How does a protein grip a surface that mixes charge with grease? The target is a family 3 adenylate cyclase from the Terrabacteria group, perhaps one domain of it. Its largely helical site sets arginines, lysines and an aspartate among nonpolar side chains, and covering a charge costs water that a partner must replace. Our binder is a nanobody, with both chains numbered sequentially rather than by an antibody scheme. All structures and outcomes here are computed predictions, untested by experiment.

Target: MEEFDTKLNGIFYADWDVQDARVVPKTEDVKQYNGAKKLEATYLYADMADSTLLVKRFEPEMAARIVRSYLRIAVDCIRAKGGHIRSFDGDRVMGIFIGDRRRNDAVDAGLNISWVIEKALNPKLSTKLWNSKDKWTVSHRVGIDDGETFIVRGGARNNSDLVSIGDAPNIAAKLSGLRGERGSITITSRVYDYLFKKGIRI

Starting nanobody: DVQLVESGGGVVQPGGSLRLSCVASGYSLSVADVGWYRQAPGKEREKVAHIDFLDDTYYADSAKGRFTISRDESKNTVYLQMNSLRPEDTAAYYCRAYSYSLRRDYWGQGTLVTVSS

Structure prediction before any mutation:
């Protein structure tokens, strides 16, 4: 009882040791309990549309192949722009971008994911399924937001994971889940305004 | 940087077998079309086989029934199993990977296959 109360008081009342970061931290870079890394980052969530319908319509092996192909495309495109993969949530991937070009790189990654789906994955699926009763066209939604986040350790000593706390990851996740046109890349006004000033070309 | 390294070439008698390997570093081959090409002295480079990222395989007429292309994602490797080798299969064999996410072709250095008595 007393040891538990002591640990709780340490969590709630200790001053936080907040360190600025210019590199996406690893778990060992963040002090347990009261350590945090403050990070200016752009968050991208890529979410495959209609995955529930996919698994109902196709045999598990085909459904898994389609989902896995999408996730690999998303991971590859994020990493190709210097993004860091942080989480998987079923058919959803989160990428973190840092540095002066983080907003440009995130948008470019999102556009490249859509390009590979349209120009490579869907044409190959159309060919693979031409004799099939069931057809499928992959679509996705991408949400992007930028801002200051805090990265803390979220677990016990041997099972700690890093948690991003802030508006940017939450807003990016919500944007990727919005009902809208499939294949859309949704960005916040603060991402858009930065790109406008930098003259991004598509 | 992406690198492709071929291995498994050598000298073999007609009717023999070889297995070529193409190992990639710096990039996952899981979202790539990967192929084997060959070039005999004095001839143009020709496609032998390729495997797309949905694991469909394609073969030149000269390779059908004798060669098998396959992918092992856990090793980031693509193989060309060559059976029933003939003297006309003698060539330098090159691995090619096209990365859709990077929009680039990558080529290996080649591995020499010699089929002779």
């Amino acid at each position: 009882m007393e040891e538990f109360d002591t640990k709780l008081n340490g969590i709630f009342y200790a001053d936080w040791d907040v360190q600025d970061a210019r590199v996406v931290p690893k778990t060992e870079d963040v002090k347990q309990y009261n350590g945090a890394k403050k990070l200016e980052a752009t968050y991208l969530y890529a979410d495959m549309a209609d995955s529930t319908l996919l698994v109902k319509r196709f045999e598990p092996e085909m459904a898994a192949r389609i989902v896995r192909s999408y996730l690999r495309i998303a991971v590859d495109c994020i990493r190709a722009k210097g993004g860091h993969i942080r989480s998987f949530d079923g058919d959803r991937v989160m990428g973190i971008f840092i540095g002066d070009r983080r907003r440009n790189d995130a948008v470019d990654a999102g556009l490249n994911i859509s390009w590979v789906i349209e120009k490579a994955l869907n044409p190959k699926l159309s060919t693979k399924l031409w004799n099939s009763k069931d057809k499928w066209t992959v679509s996705h939604r991408v949400g992007i937001d930028d801002g200051e986040t805090f990265i803390v350790r979220g677990g016990a000593r041997n099972n700690s994971d890093l948690v991003s706390i802030g508006d940017a990851p939450n807003i990016a996740a919500k944007l990727s889940g919005l009902r809208g046109e499939r294949g859309s890349i949704t960005i916040t006004s603060r991402v858009y305004d930065y790109l406008f000033k930098k003259g991004i070309r598509i | 940087d992406v690198q492709l390294v071929e291995s498994g070439g050598g000298v073999v008698q007609p009717g023999g077998s070889l297995r070529l390997s193409c190992v990639a570093s710096g990039y996952s081959l899981s979202v790539a079309d990967v192929g084997w090409y060959r070039q005999a002295p004095g001839k143009e480079r020709e496609k032998v086989a390729h495997i797309d990222f949905l694991d469909d395989t394609y073969y030149a007429d000269s390779a059908k029934g004798r060669f098998t292309i396959s992918r092992d994602e856990s090793k980031n490797t693509v193989y060309l199993q060559m059976n029933s080798l003939r003297p006309e299969d003698t060539a330098a064999y090159y691995c090619r990977a096209y990365s859709y996410s990077l929009r680039r072709d990558y080529w290996g250095q080649g591995t020499l296959v010699t089929v002779s008595s």

Each mutant is made from, and compared with, the best design so far, the incumbent. Mutations are always in the binder.

What happens with F53I and L54Q in CDR2, plus R103V in CDR3? Result: predicted affinity falls sharply, and the mutant cannot be placed reliably. The binder's F53 and L54 originally cover the target's L121 and K124, while its R103 reaches the target's W115. All three change together, so the blame cannot yet be divided.

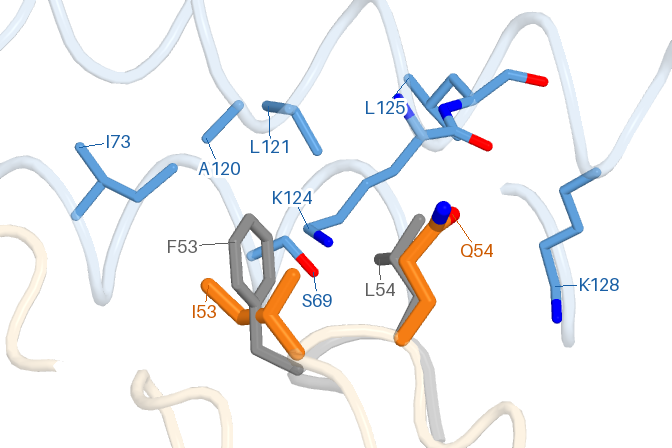
L54Q and F53I, overlaid on the earlier pose near L121, K124 and L125, with old side chains gray, new ones orange and target residues blue. These views use one predicted model apiece and draw its polar contacts as dashes; the description keeps to bonds found in a majority of the models.

What about R103V alone? Result: the mutant is far inferior by the score, its pose uncertain. Arginine hydrogen-bonds to the target's N112 and lies against W115. Short, nonpolar valine probably can do neither.

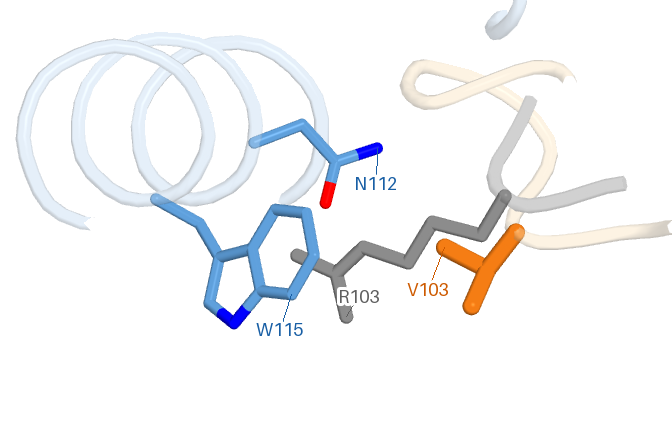
R103V beside the target's N112 and W115.

How do D33Y in CDR1 and D55S in CDR2 fare? Result: predicted affinity drops steeply, and no dependable pose emerges. The aspartates form salt bridges with the target's K124 and R65, respectively. Neutral replacements give up both, a plausible cost on so basic a surface.

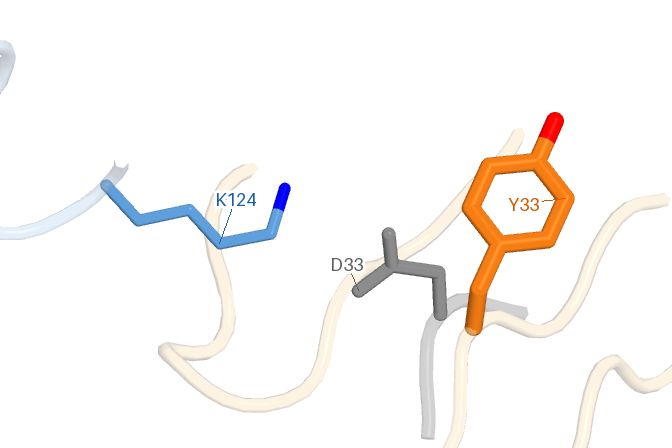
D33Y beside the target's K124.

What does Y98W do in CDR3? Result: the mutant is inferior by the score. Tyrosine grazes the target's W115, whereas tryptophan finds no lasting partner. The binder's D52 gains a salt bridge to the target's K124, but its Y100 loses that lysine and its L54 loses L125, suggesting that the larger ring disturbs its neighbours.

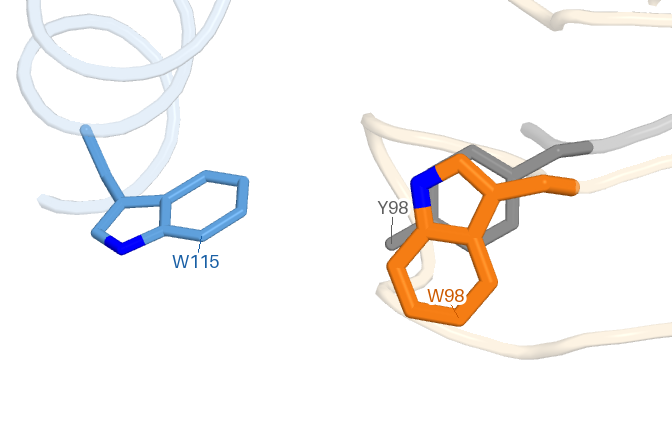
Y98W near the target's W115.

Suppose we pair S30E in CDR1 with L54E? Result: predicted affinity falls a long way, leaving the pose in doubt. Serine touches the target's R72, and leucine nestles among L121, K124, L125 and K128. Acids might seem suited to these basic neighbours, but burying one against leucines is probably costly.

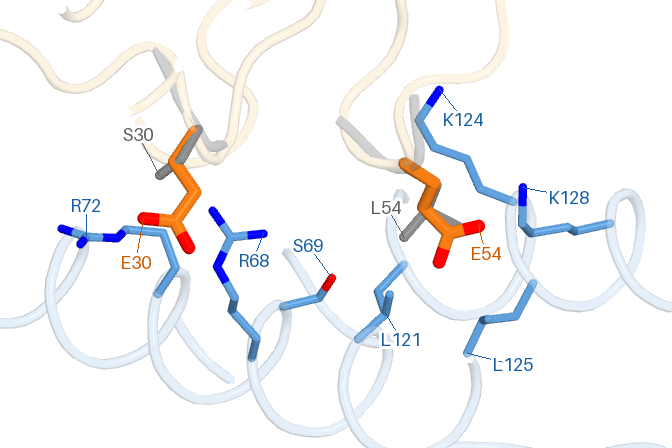
L54E and S30E, overlaid on the earlier pose near the target's R72, L121, L125 and K128.

And D52L, in CDR2? Result: by the score it is greatly inferior, with no trustworthy placement. Aspartate rests against the target's K124, and leucine may remove a useful polar neighbour from that charge.

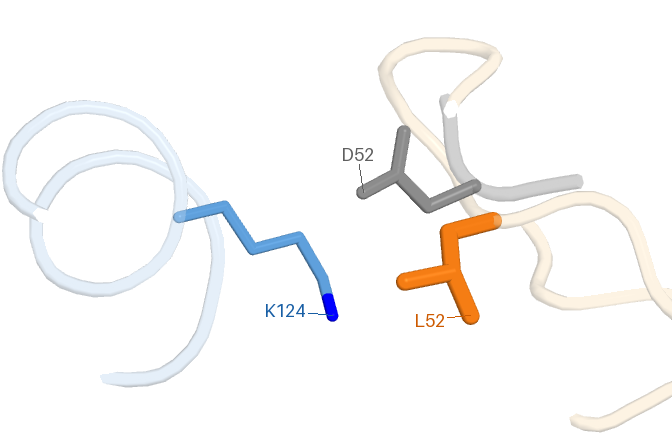
D52L beside the target's K124.

What follows from D52I, F53W and R103L together? Result: a large fall in predicted affinity, and an unresolved pose. The original residues meet the target's K124, the A120/L121 patch and W115, respectively. Positions 52 and 103 have each already fared badly with an aliphatic side chain, so we learn little about the tryptophan.

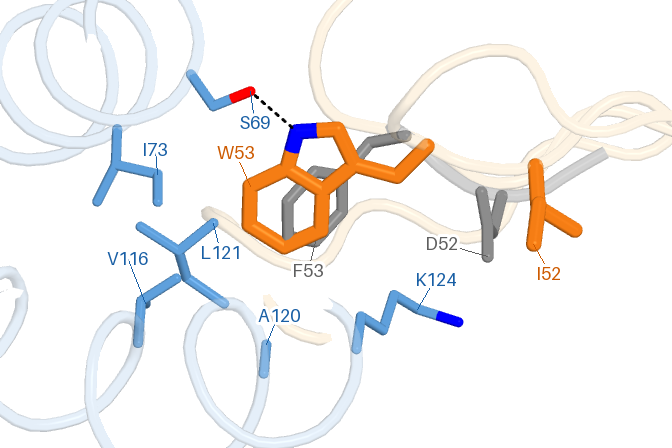
F53W and D52I near the target's A120, L121 and K124.

Where does L102W in CDR3 leave us? Result: predicted affinity is about level, and the incumbent stays. Leucine only brushes the target's A80, while tryptophan settles against it. The binder's Y100 gains the target's W115 but loses K124, among other exchanges that may cancel out.

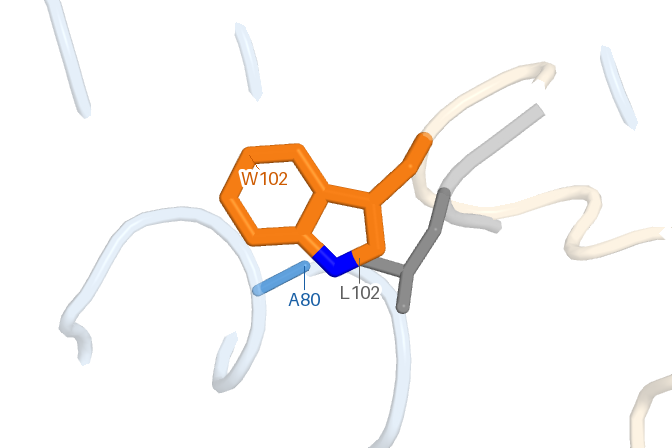
L102W beside the target's A80.

What of L54M with Y100H in CDR3? Result: the mutant is much inferior by the score and cannot be positioned with confidence. Tyrosine covers the target's V116 and A120 and hydrogen-bonds to K124. Histidine may be too short for this, though exchanging leucine for flexible methionine beside the target's L121 could also contribute.

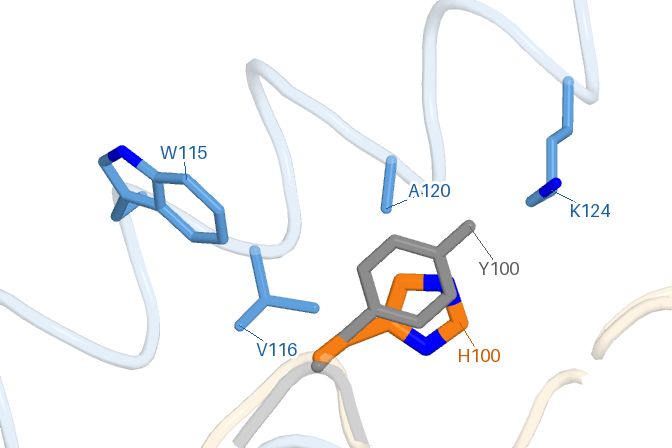
Y100H, overlaid on the earlier pose near the target's V116, A120 and K124.

What does S101A do in CDR3? Result: predicted affinity rises, and this mutant becomes the incumbent. Alanine keeps serine's contact with the target's D76 and its backbone hydrogen bond to N112, and adds contact with C77. A methyl group probably suits this close spot better than a hydroxyl that must shed water.

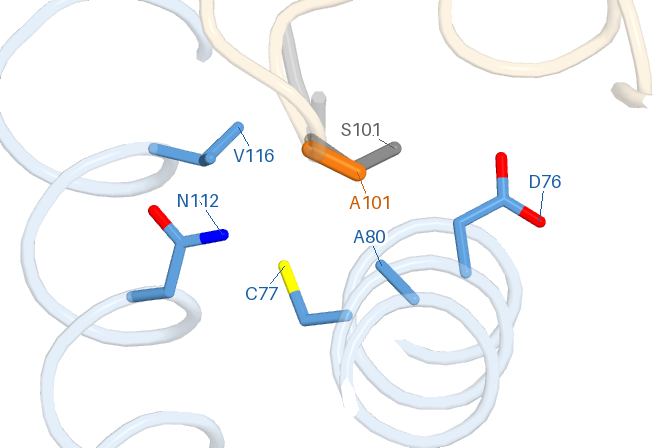
S101A among the target's D76, C77 and N112.

How about S30P? Result: the score is essentially unchanged, so serine stays. In this incumbent, serine hydrogen-bonds to the target's D76. Proline simply leans against it, so that bond appears dispensable.

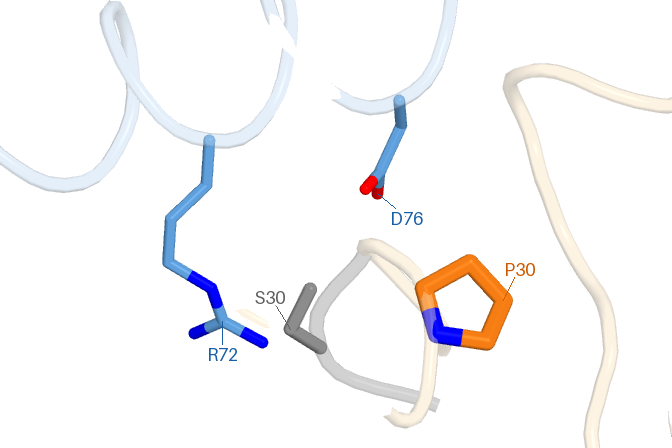
S30P near the target's R72 and D76.

What if S30L and V31L in CDR1 join D52N? Result: predicted affinity falls markedly. The binder's L30 gives up the bond to the target's D76 and only skims R72. Its L31 keeps I73 and D76 but loses R72, while its N52 still touches K124, now without a charge. Crowding or the missing charge could be responsible.

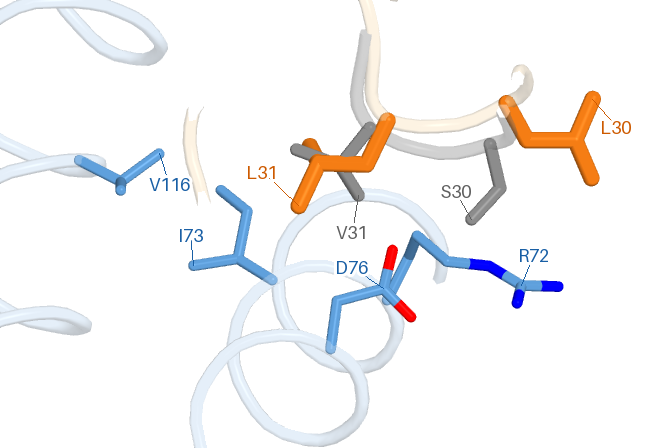
V31L and S30L near the target's R72, I73 and D76.

What comes of S28I and L29Y in CDR1? Result: the mutant is superior by the score, and both mutations carry forward. Serine just reaches the target's D76, leucine has no regular partner, and neither replacement holds a contact. The effect seems indirect: the binder's Y27 now meets the target's R79, its L54 backbone bonds to K128, and its D55 regains the bridge to R65.

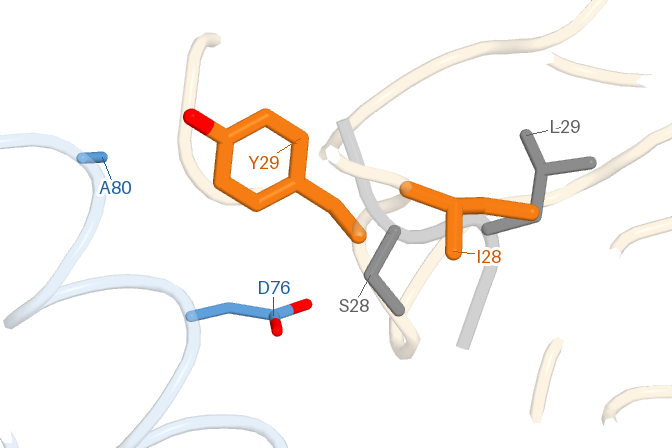
S28I and L29Y near the target's D76 and A80.

How do I28E and F53L perform? Result: predicted affinity falls. Glutamate makes only glancing contact with the target's D76, and leucine touches the same A120, L121 and K124 as phenylalanine did. The binder's D56 picks up the target's R65, but the contacts just gained by Y27, L54 and D55 disappear, which may explain the decline.

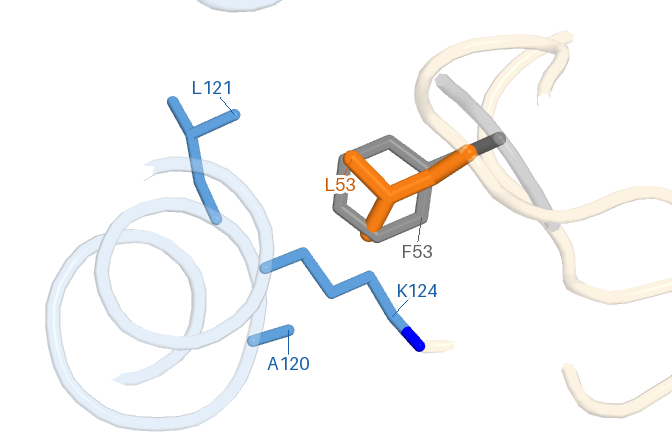
F53L against the target's A120, L121 and K124.

And I28E with A32P in CDR1? Result: this mutant is far inferior by the score. The binder's E28 makes a backbone hydrogen bond to the target's R79, while proline, like alanine, stays unengaged. Its Y29 replaces Y27 against R79, and its L54 loses the bond to K128. These modest changes do not explain so large a loss.

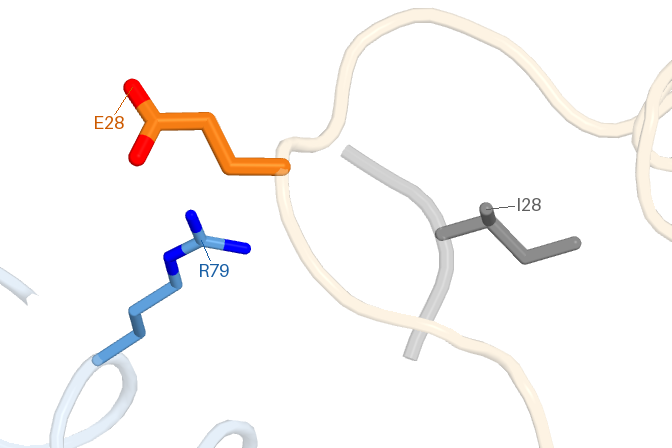
I28E beside the target's R79, with the old binder overlaid on the new pose.

What happens with D33E and A101N? Result: predicted affinity drops heavily. Aspartate's bridge to the target's K124 is gone, as are alanine's contacts with D76, C77 and N112, and neither replacement finds a stable partner. The pose shifts, and the binder's L54 leaves the target's L121 and L125. Both side chains grow, perhaps beyond the room available.

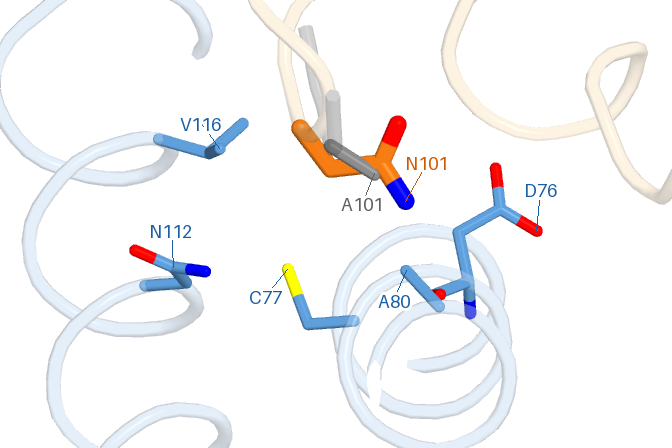
A101N near the target's D76, C77 and N112.

What about Y100D? Result: the score marks it as far inferior, and its placement is unreliable. Tyrosine spans the target's V116, A120 and K124. Aspartate could attract the lysine but cannot cover the nonpolar pair. As with histidine, the likely problem is a smaller, more polar side chain.

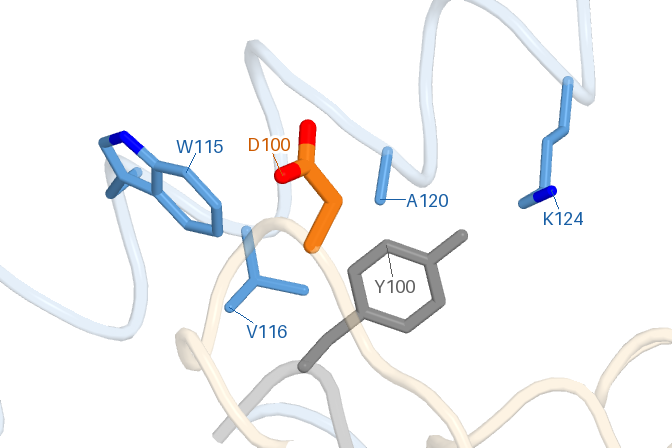
Y100D, overlaid on the earlier pose near the target's V116, A120 and K124.

What do I28E, A32P and F53L do together? Result: predicted affinity rises, and the mutant becomes the incumbent. The binder's E28 forms a salt bridge with the target's R79, and its P32 lies against R72 and D76, where neither predecessor held a contact. Its L53 keeps the target's L121, trades A120 and K124 for S69, R72 and I73, and bonds to R72 through its backbone. The binder's Y29 now meets the target's L71, R72 and V75, while its S30 and V31 lose contacts. Since I28E was inferior with either partner alone, the mutations appear to cooperate in reseating the loops.

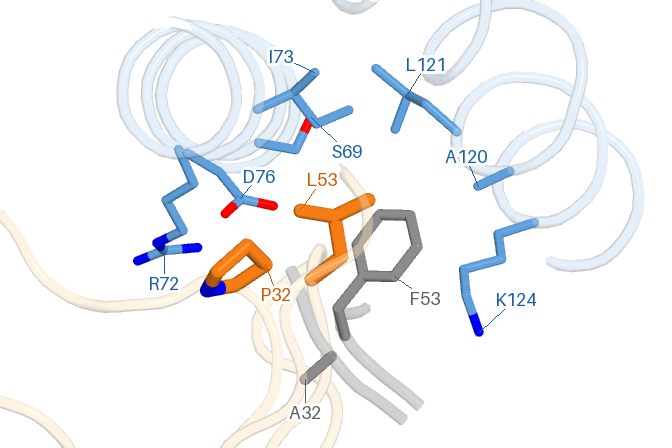
F53L and A32P near the target's S69, R72, I73, D76 and L121.

This mutant is the overall best, far superior to the start by the score, with a confidently predicted interface. Relative to the start, it carries S28E, L29Y, A32P, F53L and S101A.

Final nanobody: DVQLVESGGGVVQPGGSLRLSCVASGYEYSVPDVGWYRQAPGKEREKVAHIDLLDDTYYADSAKGRFTISRDESKNTVYLQMNSLRPEDTAAYYCRAYSYALRRDYWGQGTLVTVSS

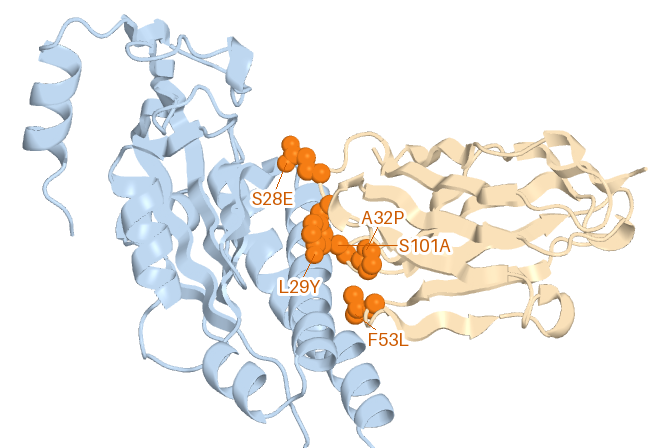
The final complex, with the target pale blue, the binder pale orange and side chains that differ from the start as orange spheres.

What, then, does this target want? The predictions favor acids facing its basic residues: binder E28 at R79, D55 at R68 and R72, D56 at R65 and K128, and framework E73 at R72. Between these charges they favor nonpolar cover, with binder Y29 on the target's L71, V75 and F88, P32 on R72 and D76, and leucines at 53 and 54 around L121. In CDR3, they favor tyrosine at 100 over the target's V116 and A120, little alanine at 101 against D76 and C77, and arginine at 103 beside W115.

Single mutations argue against tryptophan at binder position 98, aspartate at 100, valine at 103 and leucine at 52. Combined mutations suggest, less firmly, avoiding polar residues at 54, replacements for D33 and extra bulk at 101. The predictions also favor taking E28, P32 and L53 as a set, because what suits one position here depends on the others.